User: The target is a dodecin domain-containing protein: MSVARITTLSSNSKTSFDAAIKEGIERANKTLRGVTGAWVKEQKVEIADGAVVAWHVVLEVTFVLED

The starting nanobody, numbered sequentially along its chain, is: QVQLVESGGGLVQAGGSLRLSCAASGLVIFIMAMAWFRRAPGKEREFVAAITRILGTTYYADSVKGRFTISRDHAKNTVSLQMNSLRPEDTAVYYCAAASFFIEAHVGEEEAYDYWGQGTRVTVSA

Predicted complex (target, then binder):
Amino acid sequence: MSVARITTLSSNSKTSFDAAIKEGIERANKTLRGVTGAWVKEQKVEIADGAVVAWHVVLEVTFVLED
Amino acid sequence: QVQLVESGGGLVQAGGSLRLSCAASGLVIFIMAMAWFRRAPGKEREFVAAITRILGTTYYADSVKGRFTISRDHAKNTVSLQMNSLRPEDTAVYYCAAASFFIEAHVGEEEAYDYWGQGTRVTVSA
């Protein structure tokens, strides 16, 4: 029997929201098994001197406990 | 690229209060969570509390719930730990930690944190 669980993660990028999401999922896959999806809970930019300097995301990641 | 400096430790009588602070410098805009851990004499380092950058969500070890409060001042890149109703078993070196990537499932694990301070000693006398 597998049980689906949700965990929250936060990641960031100097490039884009897409990159922040991809890197976040890549890191989640190193420590979670059965990652099947994620909901974007929050997106935020940091601005300095009128320019975007960081892209932050908060994801709710669905994963499966097998055993 | 991130430096953490703790302060506020000292000697206090049981039932008293202390406020610890952790100042972060360097590439602080990429810190996603900050936490406090502690190591009592002869014991393993254990999780105390954490706070997340974006949502401000807080997490506490069961042993400190209701007595300790973690908070963050974004303007100064400072995290504080208000410790009330202190007990002798709270005696430990308290460490500030920070992570550039946060995953809730691992909030209490030392491996989740990339940066560590040198620690500040708290002694609670009977």
């Amino acid at each position: 029997m597998s049980v689906a669980r949700i965990t929250t993660l936060s990641s960031n990028s100097k490039t884009s929201f897409d990159a922040a999401i991809k890197e976040g999922i890549e890191r989640a896959n190193k420590t979670l098994r059965g990652v099947t999806g994620a909901w974007v809970k929050e997106q935020k930019v940091e601005i300095a001197d009128g320019a975007v300097v960081a892209w932050h995301v908060v994801l709710e990641v669905t994963f499966v406990l097998e055993d | 690229q991130v430096q953490l400096v703790e302060s506020g430790g000292g000697l206090v009588q049981a039932g008293g209060s202390l406020r610890l602070s952790c100042a972060a410098s360097g590439l602080v805009i990429f810190i996603m969570a900050m936490a406090w851990f502690r190591r009592a004499p002869g014991k393993e380092r254990e999780f105390v509390a954490a706070i997340t950058r974006i949502l401000g969500t807080t997490y506490y070890a069961d042993s400190v719930k209701g007595r300790f409060t973690i908070s963050r001042d974004h303007a100064k890149n400072t995290v504080s730990l208000q410790m009330n109703s202190l007990r002798p078993e709270d005696t430990a070196v308290y460490y500030c930690a920070a992570a550039s990537f946060f995953i809730e499932a691992h909030v209490g694990e030392e491996e989740a944190y990339d940066y560590w301070g040198q620690g500040t000693r708290v002694t609670v006398s009977a």

All structures and outcomes here are a structural model's predictions, plausible but never measured.

What happens with the binder swaps p.Arg53Lys, p.Ile54Pro and p.Leu55Ile?

Expert: The design ranks lower, so the start remains the running best. Originally, binder Arg53 forms a salt bridge with target Glu46, while binder Ile54 and Leu55 lie against target Val58 and its neighbours. The variant cannot be placed reliably, so no new contacts explain the result, though proline may distort this CDR2 loop.

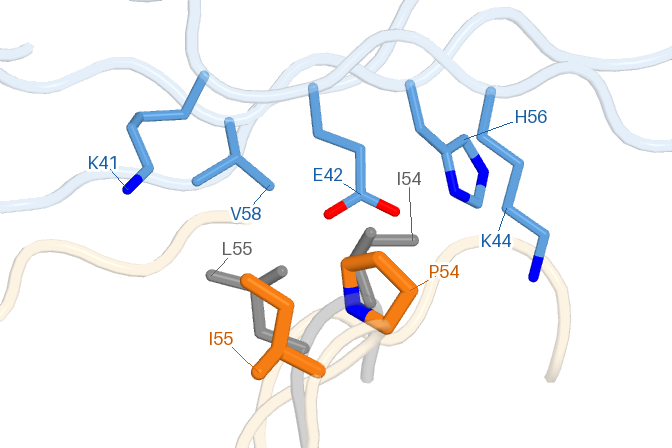
The swaps p.Ile54Pro and p.Leu55Ile near target Lys41, Glu42, His56 and Val58, with old side chains gray, new ones orange and target residues blue. The close-ups each come from a single predicted structure, whose polar contacts are dashed; the text goes by what most predictions agree on, which may be fewer bonds.

User: What about p.Ile54Trp with p.Ala105Arg?

Expert: This also ranks lower than the start. Binder Ile54 normally sits among target Glu42, His56 and Val58, and the backbone of binder Ala105, in CDR3, hydrogen-bonds to target Thr7. Both replacements are much bulkier and may crowd the interface, but the modelled complex is too uncertain to tell.

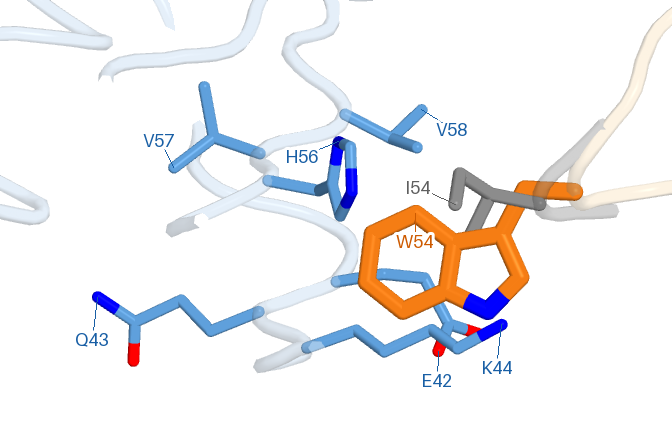
The swap p.Ile54Trp beside target Glu42, Lys44, His56 and Val58.

User: How do p.Leu55Gln and p.Phe101Tyr fare?

Expert: They rank higher, and both enter the running best. In CDR3, binder Tyr101 keeps phenylalanine's contacts with target Ser11, Gly24 and Arg27 and trades Leu9 for Glu23, a polar neighbour that may suit its hydroxyl. Binder Gln55 retains target Val58 but loses Lys41. Neither swap can be credited alone.

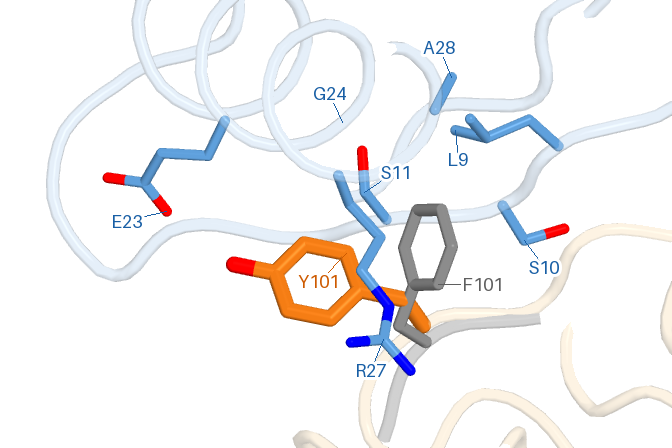
The swap p.Phe101Tyr among target Leu9, Ser11, Glu23 and Arg27.

User: And p.Gln55Trp with p.Ser100Gln?

Expert: That step ranks far lower and is dropped. Binder Trp55 adds contact with target Lys41 and a hydrogen bond to target Glu42. However, binder Gln100 only grazes target Ser10, losing the backbone hydrogen bond that serine makes to target Asn12. Binder Ile29 also loses its bond to target His56, suggesting that the added bulk shifts the fit.

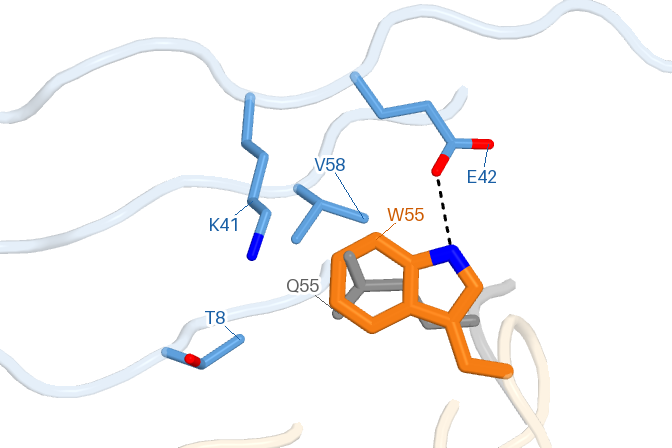
The swap p.Gln55Trp near target Lys41, Glu42 and Val58.

User: What do p.Phe30Pro and p.Arg53Phe do?

Expert: They leave the design ranked lower. In CDR1, binder Phe30 touches target Asn12, Lys14 and Ala54 and bonds to that asparagine through its backbone. Proline, which lacks a backbone NH, merely rests against the asparagine. Binder Phe53 gives up the salt bridge to target Glu46 and finds no lasting partner. Either loss could matter.

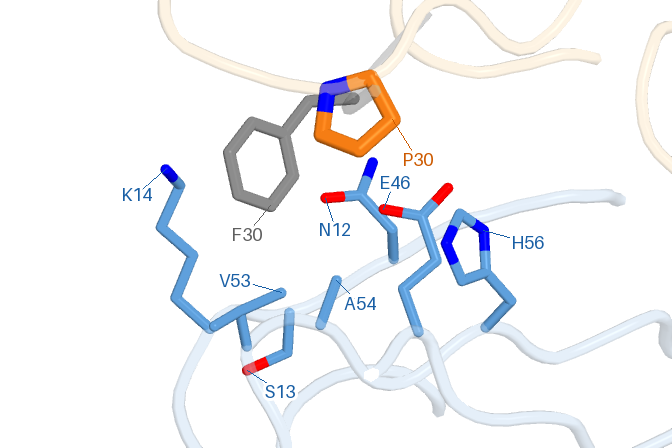
The swap p.Phe30Pro beside target Asn12, Lys14 and Ala54.

User: How about p.Phe102Tyr, p.Ala105Val and p.Ala112Phe?

Expert: The trio ranks lower. Binder Tyr102 keeps the backbone pairing with target Ser10 and adds target Thr8 and Leu9. Binder Val105 leans on target Thr7, and binder Phe112 reaches target Thr31. Meanwhile, binder Tyr101 and Ile103 lose target Glu23 and Arg27 respectively, so the gains may come at the expense of the existing fit against the helix.

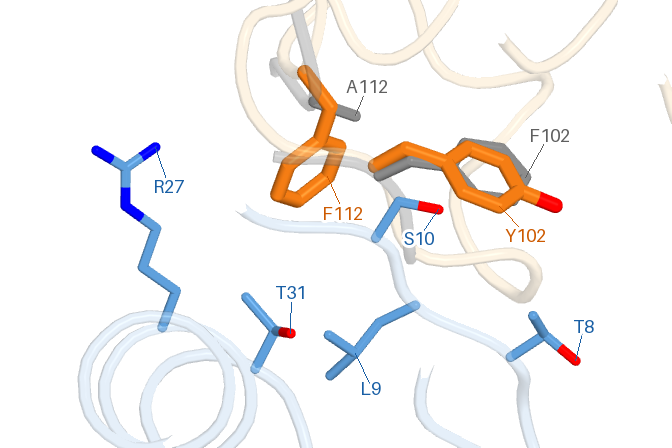
The swaps p.Phe102Tyr and p.Ala112Phe with target Thr8, Ser10, Arg27 and Thr31.

User: What comes of p.Ile29Pro, p.Met32Glu and p.Tyr101Ile?

Expert: This design ranks higher and becomes the running best. Where methionine only lies against the target's sheet, binder Glu32 hydrogen-bonds to target Ser10, Asn12 and His56. A carboxylate plausibly suits this cluster of hydrogen-bond donors. Binder Ile101 regains hydrophobic target Leu9 while keeping Ser11 and Arg27, and binder Pro29 preserves the backbone bond to target His56. The step does not separate their contributions.

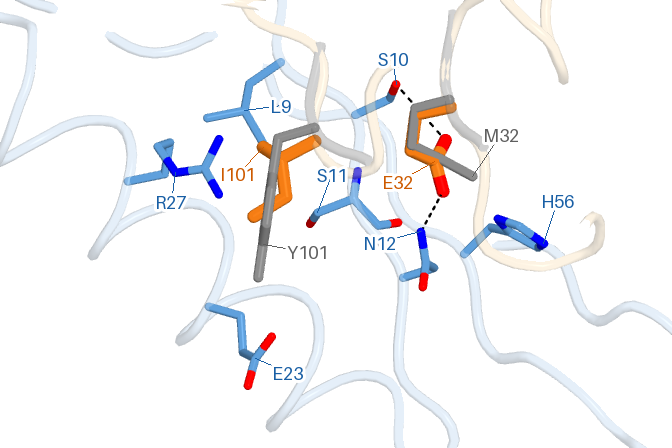
The swaps p.Met32Glu and p.Tyr101Ile with target Leu9, Ser10, Asn12, Arg27 and His56.

User: And p.Ser100Gly with p.Glu104Leu?

Expert: The ranking is essentially unchanged, and neither swap is kept. Binder Gly100 loses the bond to target Asn12. Binder Leu104 keeps the backbone pairing with target Thr8 but lacks glutamate's additional hydrogen bond there. A new salt bridge between binder Asp114 and target Arg27 may offset these losses.

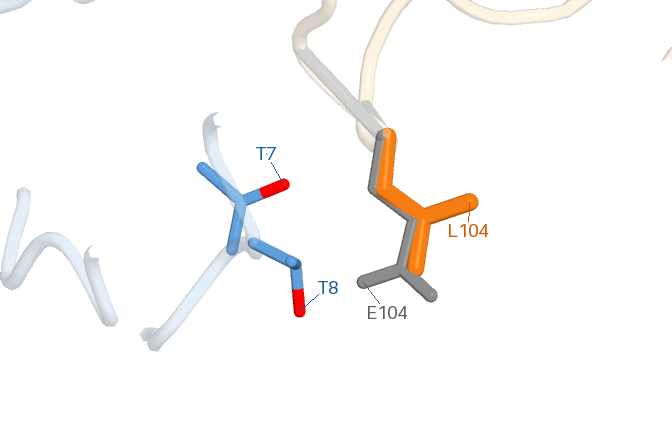
The swap p.Glu104Leu beside target Thr7 and Thr8.

User: What is the effect of p.Glu32Thr and p.Ala105Ser?

Expert: Together they rank lower. Binder Thr32 still touches target Ser10 and Ser11 but makes none of glutamate's hydrogen bonds, probably because it is too short. Binder Ser105 adds a bond to target Thr7, although binder Glu104 and His106 lose bonds to the target's backbone.

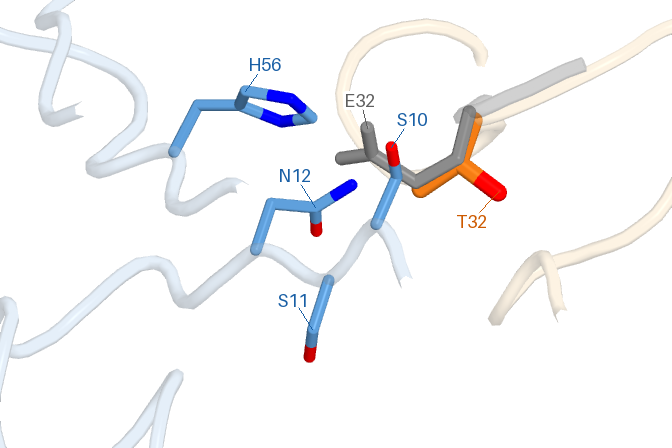
The swap p.Glu32Thr facing target Ser10, Ser11, Asn12 and His56.

User: How does p.Glu32Gln with p.Phe102Ile compare?

Expert: It ranks lower than the running best. Binder Gln32 bonds to target His56 and the backbone of target Ser11, but no longer to target Ser10 or Asn12. Binder Ile102 preserves the backbone pairing with target Ser10. This hints that an amide is a poor substitute for the carboxylate, though losing the aromatic ring may also count.

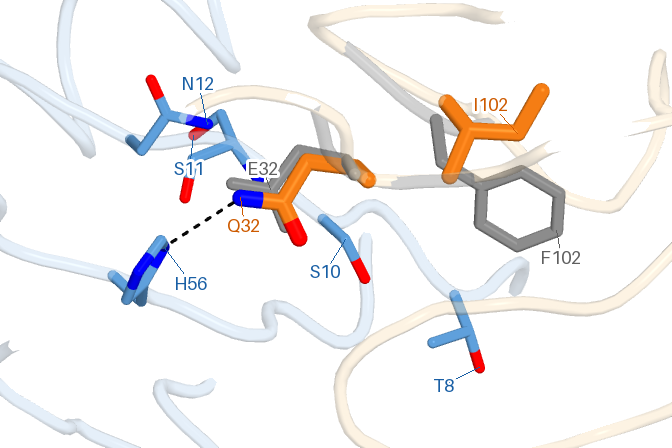
The swaps p.Glu32Gln and p.Phe102Ile near target Ser10, Ser11, Asn12 and His56.

User: What about p.Arg53Lys and p.Gln55Leu?

Expert: The pair ranks higher, and both are carried forward. Binder Lys53 keeps the salt bridge to target Glu46 and also lies against target His56. Restored binder Leu55 adds target Lys41 to glutamine's Glu42 and Val58 contacts, and binder Ile54 regains target Val58. CDR2 seems to fit the sheet more snugly. Lysine also appears in the first step, so that result was no verdict on lysine itself.

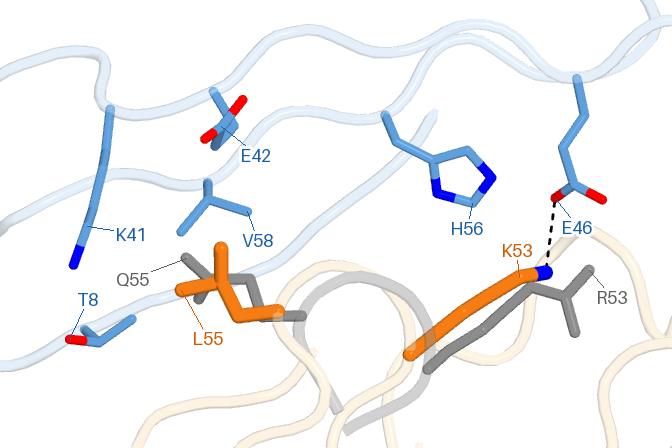
The swaps p.Gln55Leu and p.Arg53Lys with target Lys41, Glu46, His56 and Val58.

User: What happens with p.Pro29Ile, p.Glu32Lys and p.Ile101Leu?

Expert: The result ranks far lower. Binder Lys32 reverses the charge, keeping a bond to target His56 but losing the one to target Asn12. Binder Ile29 lacks proline's backbone bond to that histidine, and binder Leu101 loses target Leu9. The charge reversal is a reasonable suspect, but all three positions give something up.

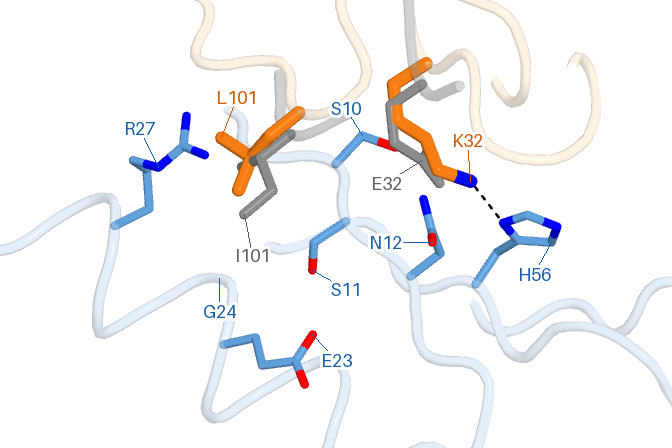
The swaps p.Glu32Lys and p.Ile101Leu among target Ser11, Asn12, Arg27 and His56.

User: And p.Ile31Ser, p.Lys53Arg and p.Glu104Gln?

Expert: This step ranks lower. Binder Ile31 only brushes target Asn12, and serine there has no consistent contact. Binder Arg53 holds the salt bridge but loses target His56, while binder Gln104 stays paired with target Thr8, with altered hydrogen bonding. These modest changes do not single out a cause.

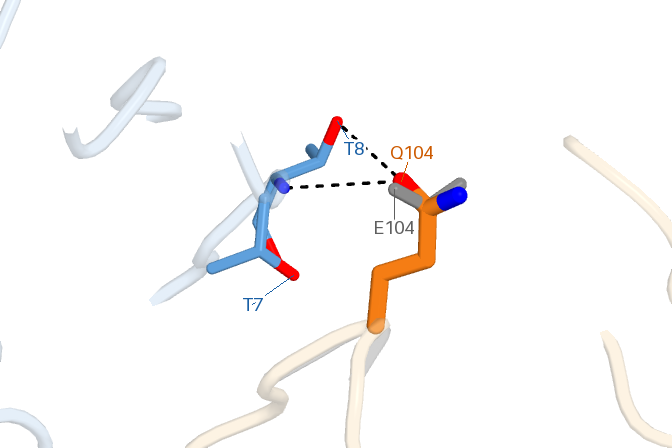
The swap p.Glu104Gln next to target Thr7 and Thr8.

User: How do p.Pro29Gly and p.Glu104Asp fare?

Expert: They rank lower as well. Binder Gly29 keeps the backbone bond to target His56, and binder Asp104 keeps the bonds to target Thr8 while adding one to Thr7. Elsewhere, binder Ile54, Ala105 and His106 each lose an interaction. Glycine may loosen CDR1, or the shorter acid may pull CDR3 out of position.

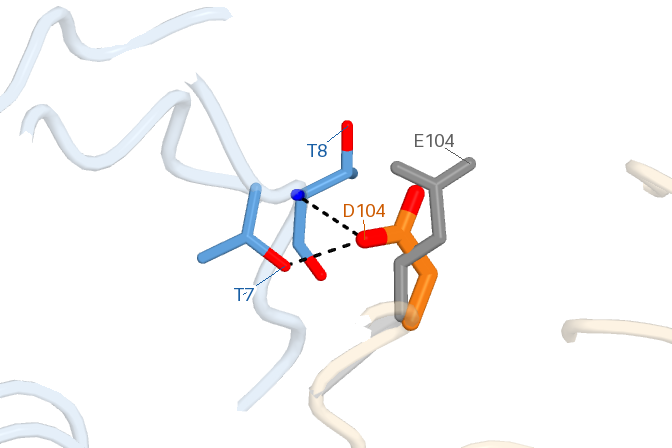
The swap p.Glu104Asp alongside target Thr7 and Thr8.

User: What do p.Lys53Leu, p.Ile101Leu and p.His106Gly give?

Expert: A design that ranks lower. Uncharged binder Leu53 cannot form the salt bridge to target Glu46, and binder Gly106 forfeits histidine's hydrogen bonds and contact with target Thr31. Binder Leu101 keeps isoleucine's partners here and adds target Glu23, so the lost polar interactions look the likelier cause.

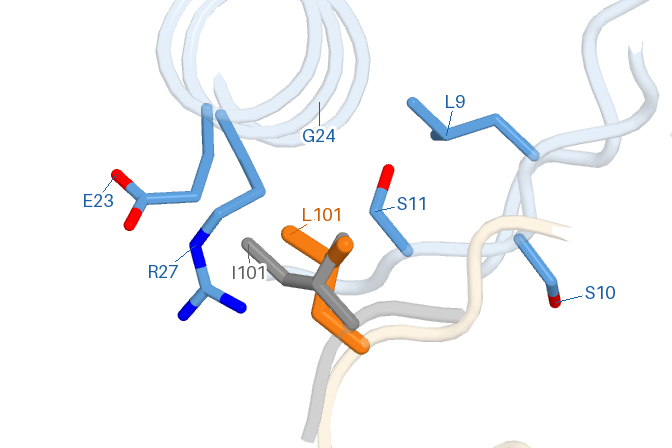
The swap p.Ile101Leu among target Leu9, Ser11, Glu23 and Arg27.

User: What about p.Ile101Glu with p.Ile103Gln?

Expert: That combination ranks far lower. Both binder isoleucines cover target Leu9, and neither replacement does. Binder Glu101 gains a salt bridge to target Arg27 but sits near the like charge of target Glu23. Binder Gln103 bonds to target Thr31 and leaves Arg27 and Ala28, while binder Ala105 lets go of target Thr7. New polar bonds apparently cannot replace hydrophobic contact between strand and helix.

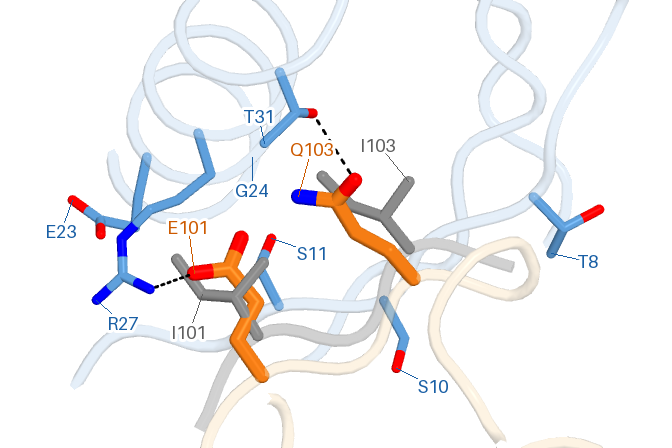
The swaps p.Ile101Glu and p.Ile103Gln near target Glu23, Arg27 and Thr31.

User: And p.Pro29Ala with p.Phe30Gln?

Expert: It ranks about level, so the running best stands. Binder Ala29 loses the backbone bond to target His56. Binder Gln30 keeps its backbone bond to target Asn12 but sheds the ring's contacts, including target Lys14 and Ala54. The contacts do not explain why this costs so little, though the backbone bond may matter more than the ring.

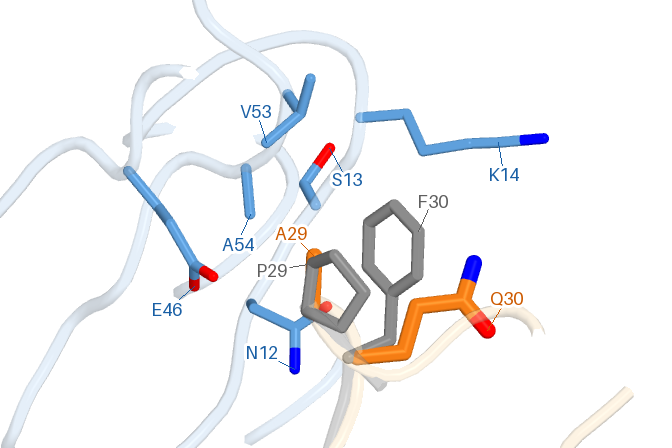
The swaps p.Phe30Gln and p.Pro29Ala beside target Asn12, Lys14, Val53 and Ala54.

User: What comes of p.Ile54Ser, p.Ile103Trp and p.His106Asp?

Expert: The design ranks far lower. No dependable arrangement of the complex emerges, so only the old contacts offer clues. Binder Ser54 would offer less surface to target Lys44, His56 and Val58. Binder Trp103 may be too large beside target Leu9 and Ala28, and binder Asp106 may not reproduce histidine's bonds to target Thr31.

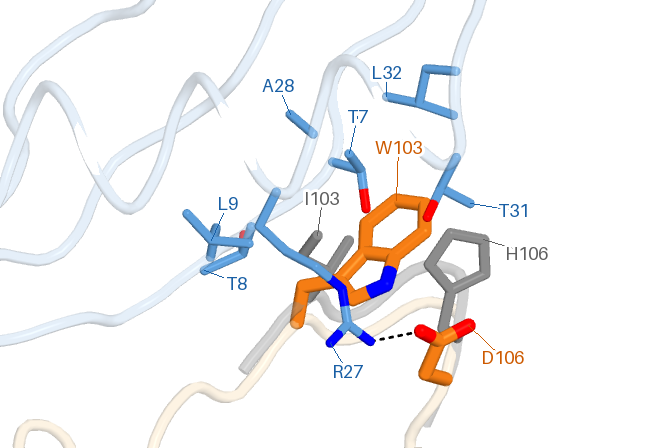
The swaps p.Ile103Trp and p.His106Asp with target Leu9, Arg27, Ala28 and Thr31.

User: Which design is best overall, and what does this target want from a binder?

Expert: The running best from the eleventh step ranks far higher than the start and has a confidently predicted interface. Its net swaps are p.Ile29Pro, p.Met32Glu, p.Arg53Lys and p.Phe101Ile.

Its sequence is: QVQLVESGGGLVQAGGSLRLSCAASGLVPFIEAMAWFRRAPGKEREFVAAITKILGTTYYADSVKGRFTISRDHAKNTVSLQMNSLRPEDTAVYYCAAASIFIEAHVGEEEAYDYWGQGTRVTVSA

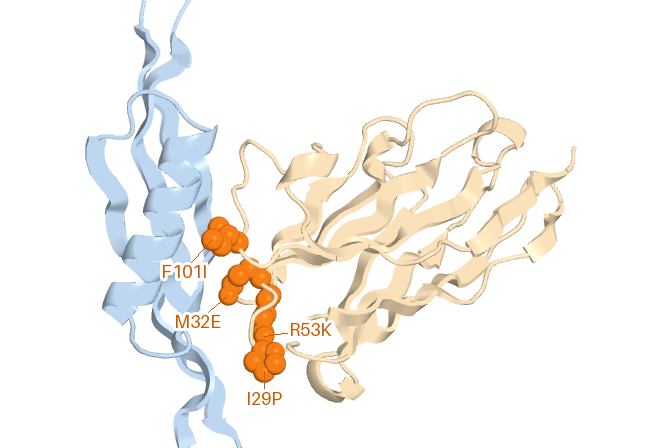
The whole final complex, with the target pale blue, the binder pale orange and side chains that differ from the start as orange spheres.

Because the swaps come in groups, preferences at single positions are inferences. The predictions favor a CDR3 that runs along the target's strand, with the backbones of binder Ser100, Phe102, Glu104 and Ala105 bonding to target Asn12, Ser10, Thr8 and Thr7 respectively. Hydrophobic side chains at binder positions 101 and 103, both isoleucine in the best design, cover target Leu9 and Arg27, while binder His106 bonds to target Thr31.

In CDR1, they favor glutamate at 32, bonding to target Asn12 and His56, supported by backbone bonds from binder Pro29 and Phe30, whose side chains tolerate some change. In CDR2, they favor a positive charge at 53, preferably lysine, facing target Glu46, with aliphatic side chains at binder positions 54 and 55 over target Val58.

The predictions argue against shortening, neutralizing or reversing the acid at binder position 32, removing the charge at 53, making 101 and 103 polar together, or giving up the histidine at 106. Tryptophan at 54, 55 or 103 appears only in lower-ranking designs, and extra contacts generally do not help when they displace established ones.